# Side-chain changes in a minibinder against lipoprotein LpqE

The target is lipoprotein LpqE from Mycobacteriaceae.

Target sequence: MCVLIAATAVSGCGTGQQSQTATIEPAVNGSMATLNNIALRNIRIRAARTGDAVRPGNTVDLALVVTNQSPDIADALVAVTSEVGAVTVVGNTTVPASGLLIVDSPGRVDAGALAAVKPANTATATLMLTKPISSGLTYGFGFQFAHAGKISVGAPVSAD

Starting binder sequence: MNRYVRYASNLMNGMIDEFMRRKTAEEKLEVLEQARREIRRIIRRLRRRGLRRLARRLEELYDNGLVEAIELVREHRERERRRAAQ

Predicted starting complex, target first:
Amino acid sequence: MCVLIAATAVSGCGTGQQSQTATIEPAVNGSMATLNNIALRNIRIRAARTGDAVRPGNTVDLALVVTNQSPDIADALVAVTSEVGAVTVVGNTTVPASGLLIVDSPGRVDAGALAAVKPANTATATLMLTKPISSGLTYGFGFQFAHAGKISVGAPVSAD
Amino acid sequence: MNRYVRYASNLMNGMIDEFMRRKTAEEKLEVLEQARREIRRIIRRLRRRGLRRLARRLEELYDNGLVEAIELVREHRERERRRAAQ
């Protein structure tokens, strides 16, 4: 029952929201998945808005937020696998009890705001492509956690 | 977990999702402010029912952080506005 609270903005085009024809910012939705106390939220591969295929050998960023609903047991992201390349994760990958692991590019104000509402760690995840990816398509990833286990989920390529 | 705490936690997770989906600071502020209104509505209900410890717990868990988050995003927006005005 989590989405009801995003008021007039939940379904998109409520009062005061931009219509699809009036907005220059298309809605970009990431994927999500849950296992035990761990939920992965807004998983997406960040790519340029101009939408050309990104060729093998290039590096792109993976963005997501990990939530941990356990009140007293922390977890950790141990590894990320991808069907389209190799993922390197840098930073503190501990997911605090009742907290967040924010995986995104450094310096984003979003990370600071989210860290204010829950205990949080931040990390970056970069994907070195071995296969091409295209805007609008979804690619498979595996997320291994020390306690929760492995979560397999598709992640869309999104415009920044 | 107490059902009020669970409800508030689910509300906060929904807010996180919507916050990340919005692109402008103004839209992100609207998401945070709406979440704060909902959290404060729950807190007021708990106080009316005499559940003062639980109301205090939700205030500490969520409302204090929402105030700080709103201030951070407002500060960022003001910095961007000053830059655009130079």

Every structure and every verdict on binding here comes from computation rather than measurement.

## The middle of helix 1

Gly14Ser, in the binder's first helix, makes no appreciable difference to predicted binding. Neither glycine nor serine keeps a steady contact with the target, which probably explains the tolerance. Elsewhere, binder Ile16 picks up target Lys118 and binder Leu72 picks up target Gly112, while binder Asn13 stops resting against target Arg41. The starting design remains the incumbent, the best design so far.

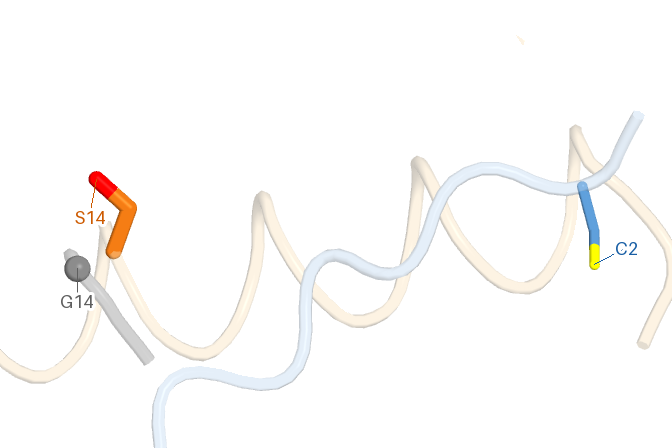
Gly14Ser is shown with target Cys2, with the old side chain in gray, the new one in orange and the target in blue. Each close-up shows one of several predicted models, with close polar atoms joined by dashes; a bond that most other predictions lack is treated as absent in the text.

With Asn13Asp, predicted binding improves. The helix 1 asparagine lies against target Arg41 and hydrogen-bonds to target Lys118, whereas aspartate forms a salt bridge with that lysine. A negative charge of nearly the same shape plausibly suits this basic patch. Binder Ser9 also gains a hydrogen bond to target Lys118, and binder Met15 and Ile16 settle against target Val117. This variant becomes the incumbent.

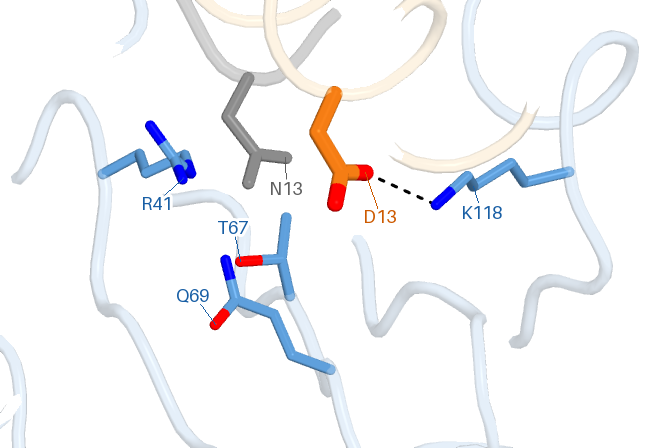
Asn13Asp is shown with target Arg41, Thr67, Gln69 and Lys118.

## Helix 3 and the target's helical surface

Val73Asp amounts to a downgrade in predicted binding. The helix 3 valine only grazes target Val109 and Ala113. Aspartate has no steady target contact, and the binder adopts a different pose. Little direct contact is at stake, so the cost may come from placing a charge beside a nonpolar surface or from disturbing the binder's own packing. Valine stays.

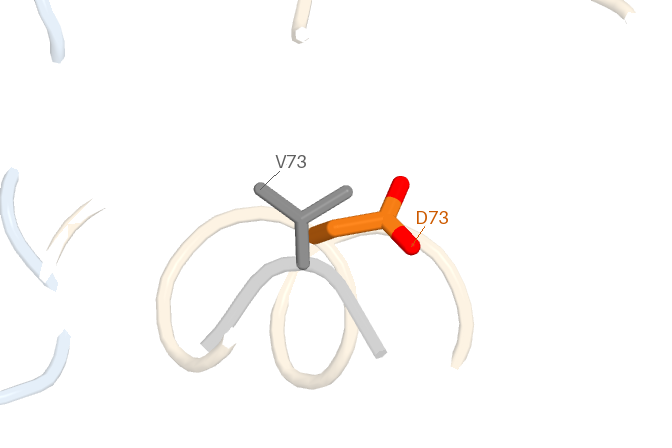
Val73Asp is shown with the old binder laid onto the new pose and no target residue near enough to draw.

Ala69Val is predicted to make the binder bind far worse. Alanine in helix 3 sits against target Ala113, but with valine the binder cannot be placed on the target with confidence, leaving no new contacts to interpret. A reasonable inference is that the helices approach too closely here to admit a branched side chain. The incumbent keeps Ala69.

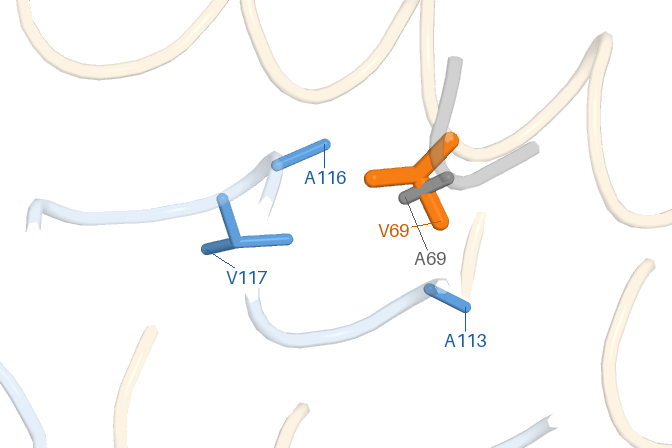
Ala69Val is shown with target Ala113, Ala116 and Val117.

In the case of Gly65Asp, modelled binding suffers. Glycine, a turn earlier in helix 3, makes only glancing contact with target Ala116 and Val117, and aspartate presses against both. However, binder Ser9 loses its hydrogen bond to target Lys118, binder Tyr62 leaves the same lysine, and binder Ile16 leaves target Leu100. The added side chain may wedge the surfaces apart while putting a charge against nonpolar groups. The change is dropped.

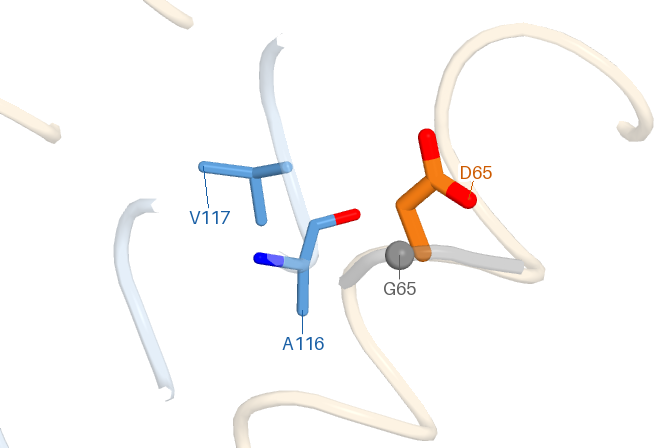
Gly65Asp appears beside target Ala116 and Val117.

Leu72Ile counts as an upgrade to predicted binding. This helix 3 position contacts target Gly112 as leucine and target Ala113 as isoleucine, while binder Leu66 loses its packing against target Val117. Isoleucine is similarly hydrophobic but branches nearer the backbone, which may fit these small target residues better, although the contacts alone do not explain the gain. The new incumbent carries Asn13Asp and Leu72Ile.

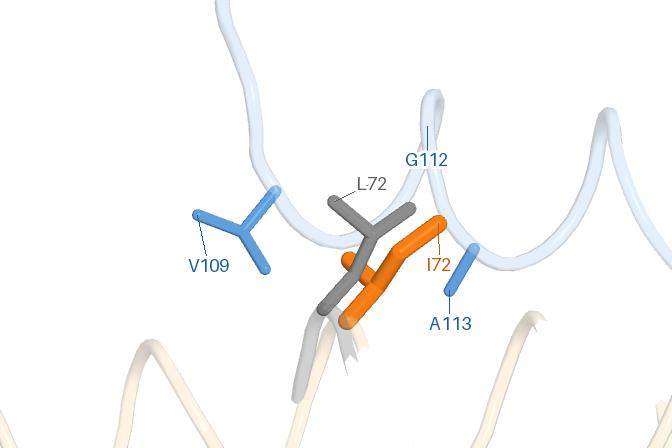
Leu72Ile appears with target Val109, Gly112 and Ala113.

## Helix 2 and the amino terminus

Lys28Met makes the binder bind worse in the prediction. The helix 2 lysine lies along target Asp110 and forms a salt bridge with it. Methionine preserves the packing but has no charge to pair with the carboxylate, a likely source of the loss. Binder Ser9 and Tyr62 also lose their respective hydrogen bond and packing with target Lys118, and binder Ile16 parts from target Val117. The incumbent stands.

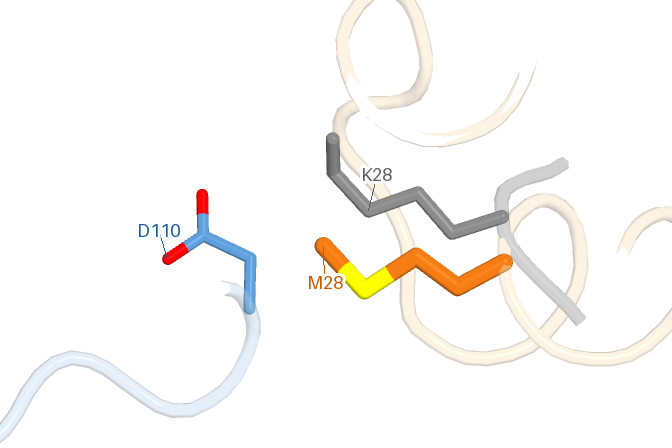
Lys28Met is shown next to target Asp110.

As for Met1Val, computed binding is essentially unaffected. Methionine, in the loop at the binder's amino terminus, rests on target Pro71, while the shorter valine finds no lasting partner. Chain ends are often mobile, so this contact may contribute little. The change is not carried forward.

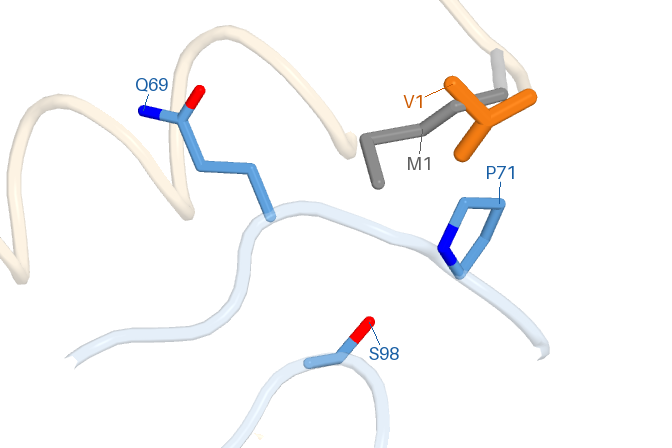
Met1Val is shown with target Gln69, Pro71 and Ser98.

Lys28Gln is a step down in predicted binding. Glutamine only brushes target Asp110, where the helix 2 lysine provides both packing and a salt bridge. A polar neutral side chain thus falls short here, as the nonpolar methionine does. Together, the variants suggest that the positive charge is what matters, and Lys28 is retained.

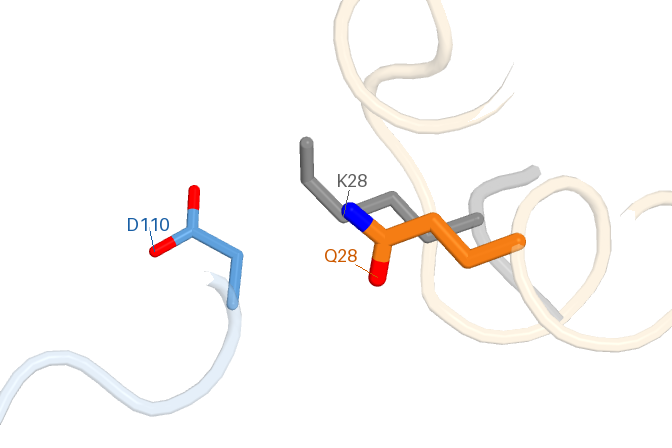
Lys28Gln appears beside target Asp110.

## Packing positions on helices 1 and 3

Met20Asp is expected to make the binder hold the target less well. Methionine reaches from helix 1 to target Arg41, Asn42, Val65 and Leu114, and aspartate keeps only Asn42. The short, charged side chain seems unable to replace the hydrophobic packing on the valine and leucine, and it forms no salt bridge with the nearby arginine in return. The incumbent keeps Met20.

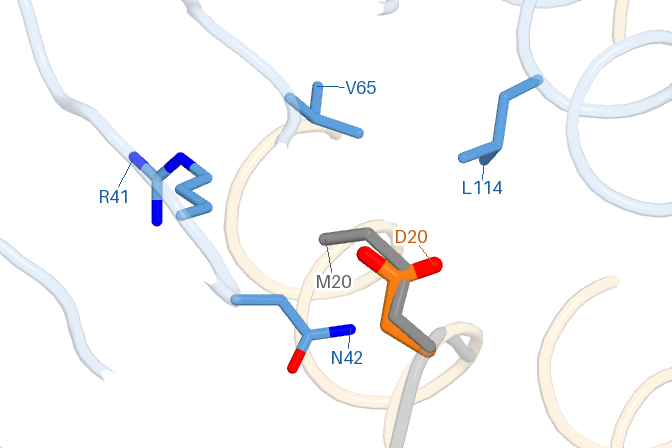
Met20Asp is shown among target Arg41, Asn42, Val65 and Leu114.

With His76Phe, predicted binding declines. Both rings lie against target Val109 from helix 3, so the contacts do not account for the difference. Histidine's smaller, more polar ring may suit the surroundings better, even though its target partner is hydrophobic. The variant is set aside.

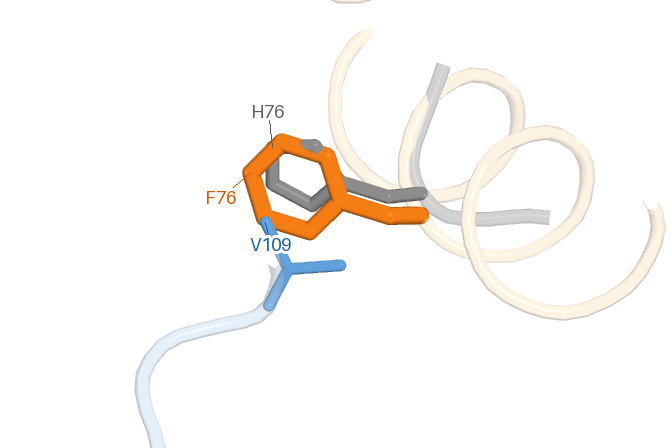
His76Phe is shown next to target Val109.

Met12Ile represents an upgrade to modelled binding. The helix 1 methionine contacts target Val117, and isoleucine keeps that contact while adding target Lys118. Binder Ile16 meanwhile gives up its contact with target Val117. A compact, less flexible hydrophobic side chain may fit well against the valine and the aliphatic stem of the lysine. Met12Ile joins Asn13Asp and Leu72Ile in the incumbent.

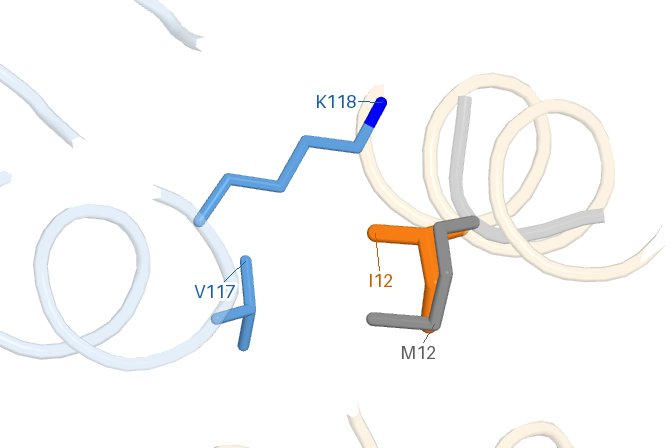
Met12Ile appears with target Val117 and Lys118.

## Around target Arg41, Val117 and Lys118

Asp13Lys leaves the binder with weaker predicted binding. In the current incumbent, this helix 1 aspartate forms salt bridges with target Arg41 and Lys118 and lies against target Arg41 and Thr67. Lysine touches target Thr67 and Gln69 and makes no salt bridge. Target Lys118 also loses its hydrogen bonds with binder Ser9 and its packing with binder Ile12. Repulsion between like charges is a likely cause, consistent with the earlier advantage of aspartate over neutral asparagine. Asp13 stays.

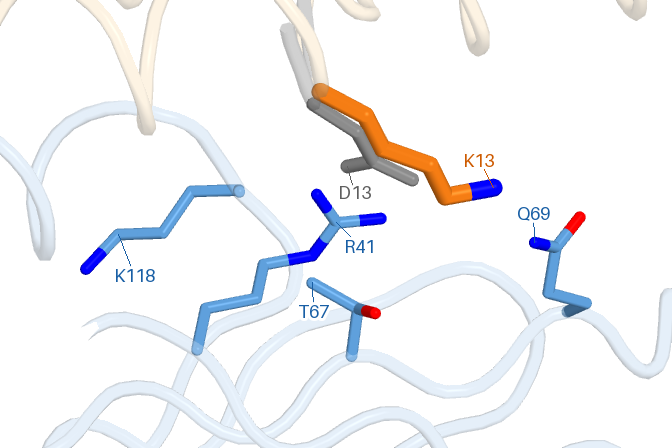
Asp13Lys is shown with target Arg41, Thr67, Gln69 and Lys118.

In the case of Gly65Ile, computed binding suffers severely. Isoleucine sits against target Ala116 and Val117, which the helix 3 glycine scarcely reaches, and binder Ile72 gains target Gly112. Yet binder Ser9 loses its hydrogen bonds to target Lys118, and binder Met1 leaves target Pro71. Charged and hydrophobic replacements both add local contact while disrupting contacts farther away, which points to a shortage of room at this position. The incumbent keeps glycine.

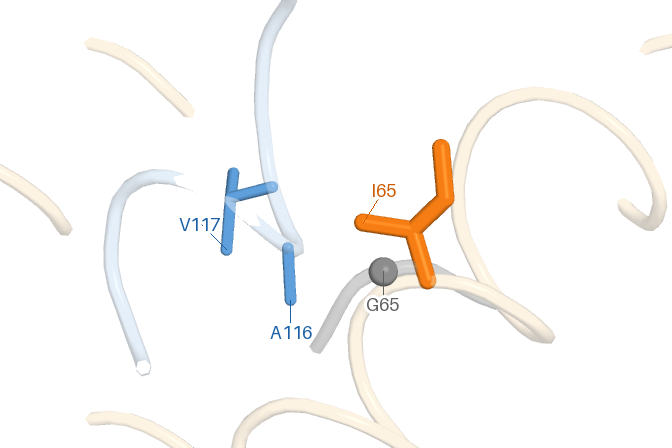
Gly65Ile appears beside target Ala116 and Val117.

Asp17Trp is a downgrade to predicted binding. The helix 1 aspartate both touches target Arg41 and forms a salt bridge with it. Tryptophan spreads over target Arg41 and Met32, but that broader contact apparently fails to repay the lost charge pair. Binder Leu66 gains packing with target Val117, while binder Asp13 loses target Thr67. The change is not kept.

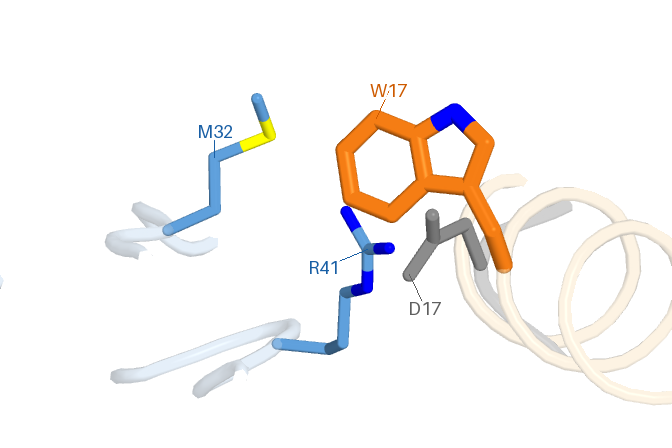
Asp17Trp is shown with target Met32 and Arg41.

Leu66Ile leaves the binder's predicted hold on the target about the same. Either side chain on helix 3 only skims target Val117, and although binder Ile16 regains contact with that valine, no clear benefit follows. A marginal contact probably does little to distinguish such similar residues. The incumbent retains Leu66.

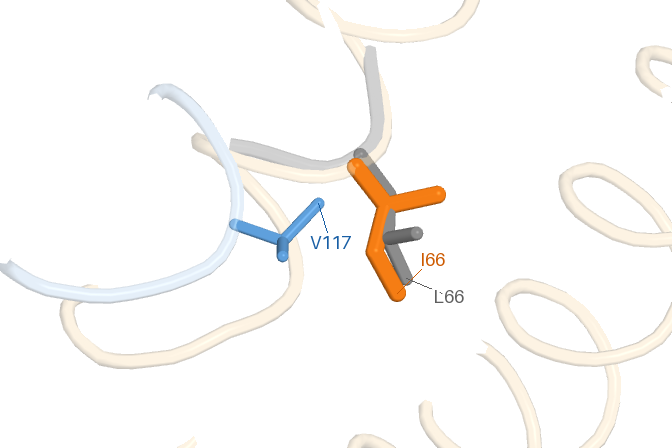
Leu66Ile is shown next to target Val117.

With Asp17Leu, predicted binding falls sharply. Leucine gives up the salt bridge from helix 1 to target Arg41 and hardly touches that residue. Binder Leu66 gains target Val117, but binder Ile12 loses it, binder Asp13 loses target Thr67, and the backbone hydrogen bond between binder Ser9 and target Lys118 disappears. Both replacements for Asp17 remove the charge, and leucine may fare worse because it also lacks tryptophan's compensating packing. The incumbent is unchanged.

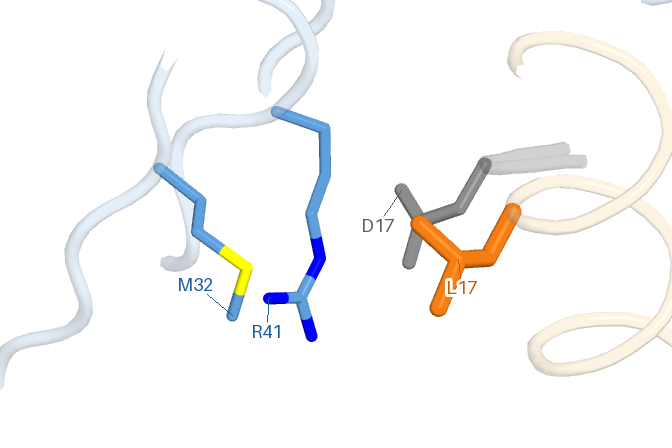
Asp17Leu appears with target Met32 and Arg41.

## The interface as a whole

The best design carries Met12Ile, Asn13Asp and Leu72Ile. It is predicted to bind far better than the starting design, and its interface is modelled with confidence.

Final binder sequence: MNRYVRYASNLIDGMIDEFMRRKTAEEKLEVLEQARREIRRIIRRLRRRGLRRLARRLEELYDNGLVEAIEIVREHRERERRRAAQ

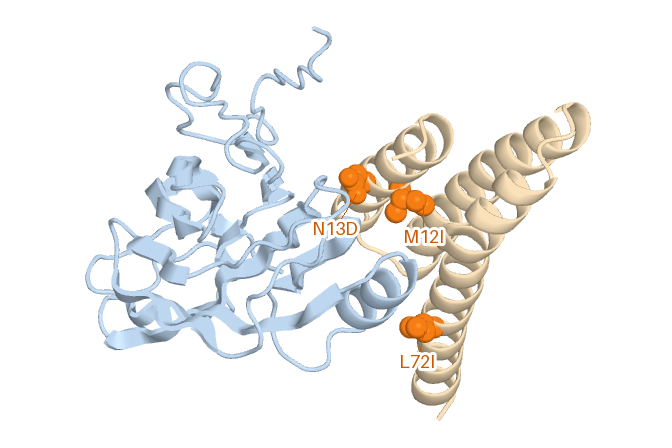
The whole final complex is shown with the target in pale blue, the binder in pale orange and the side chains that differ from the start as orange spheres.

The predictions favor a binder that complements the charges of LpqE. On the binder, Asp13 pairs with target Arg41 and Lys118, Asp17 with target Arg41, and Lys28 with target Asp110. Hydrogen bonding from binder Ser9 to target Lys118 accompanies this arrangement and is lost in several poorer variants, though no variant changes Ser9 itself.

Alongside these charges, the predictions favor nonpolar side chains of a particular shape: isoleucine at binder position 12 against target Val117 and Lys118, the long methionine at 20 reaching target Val65 and Leu114, and isoleucine at 72 against target Ala113. Histidine is preferred to phenylalanine at binder position 76, facing target Val109. Binder Met15, Ile16 and Phe19 add hydrophobic contact but are untested, and the changes tried at binder positions 1, 14 and 66 matter little.

Where helix 3 passes target Ala113, Ala116 and Val117, the predictions favor very small binder residues, with glycine at 65 and alanine at 69. The changes to avoid on this evidence are added bulk at those positions, aspartate in place of binder Met20 or Val73, and loss of the matching charge at binder positions 13, 17 and 28.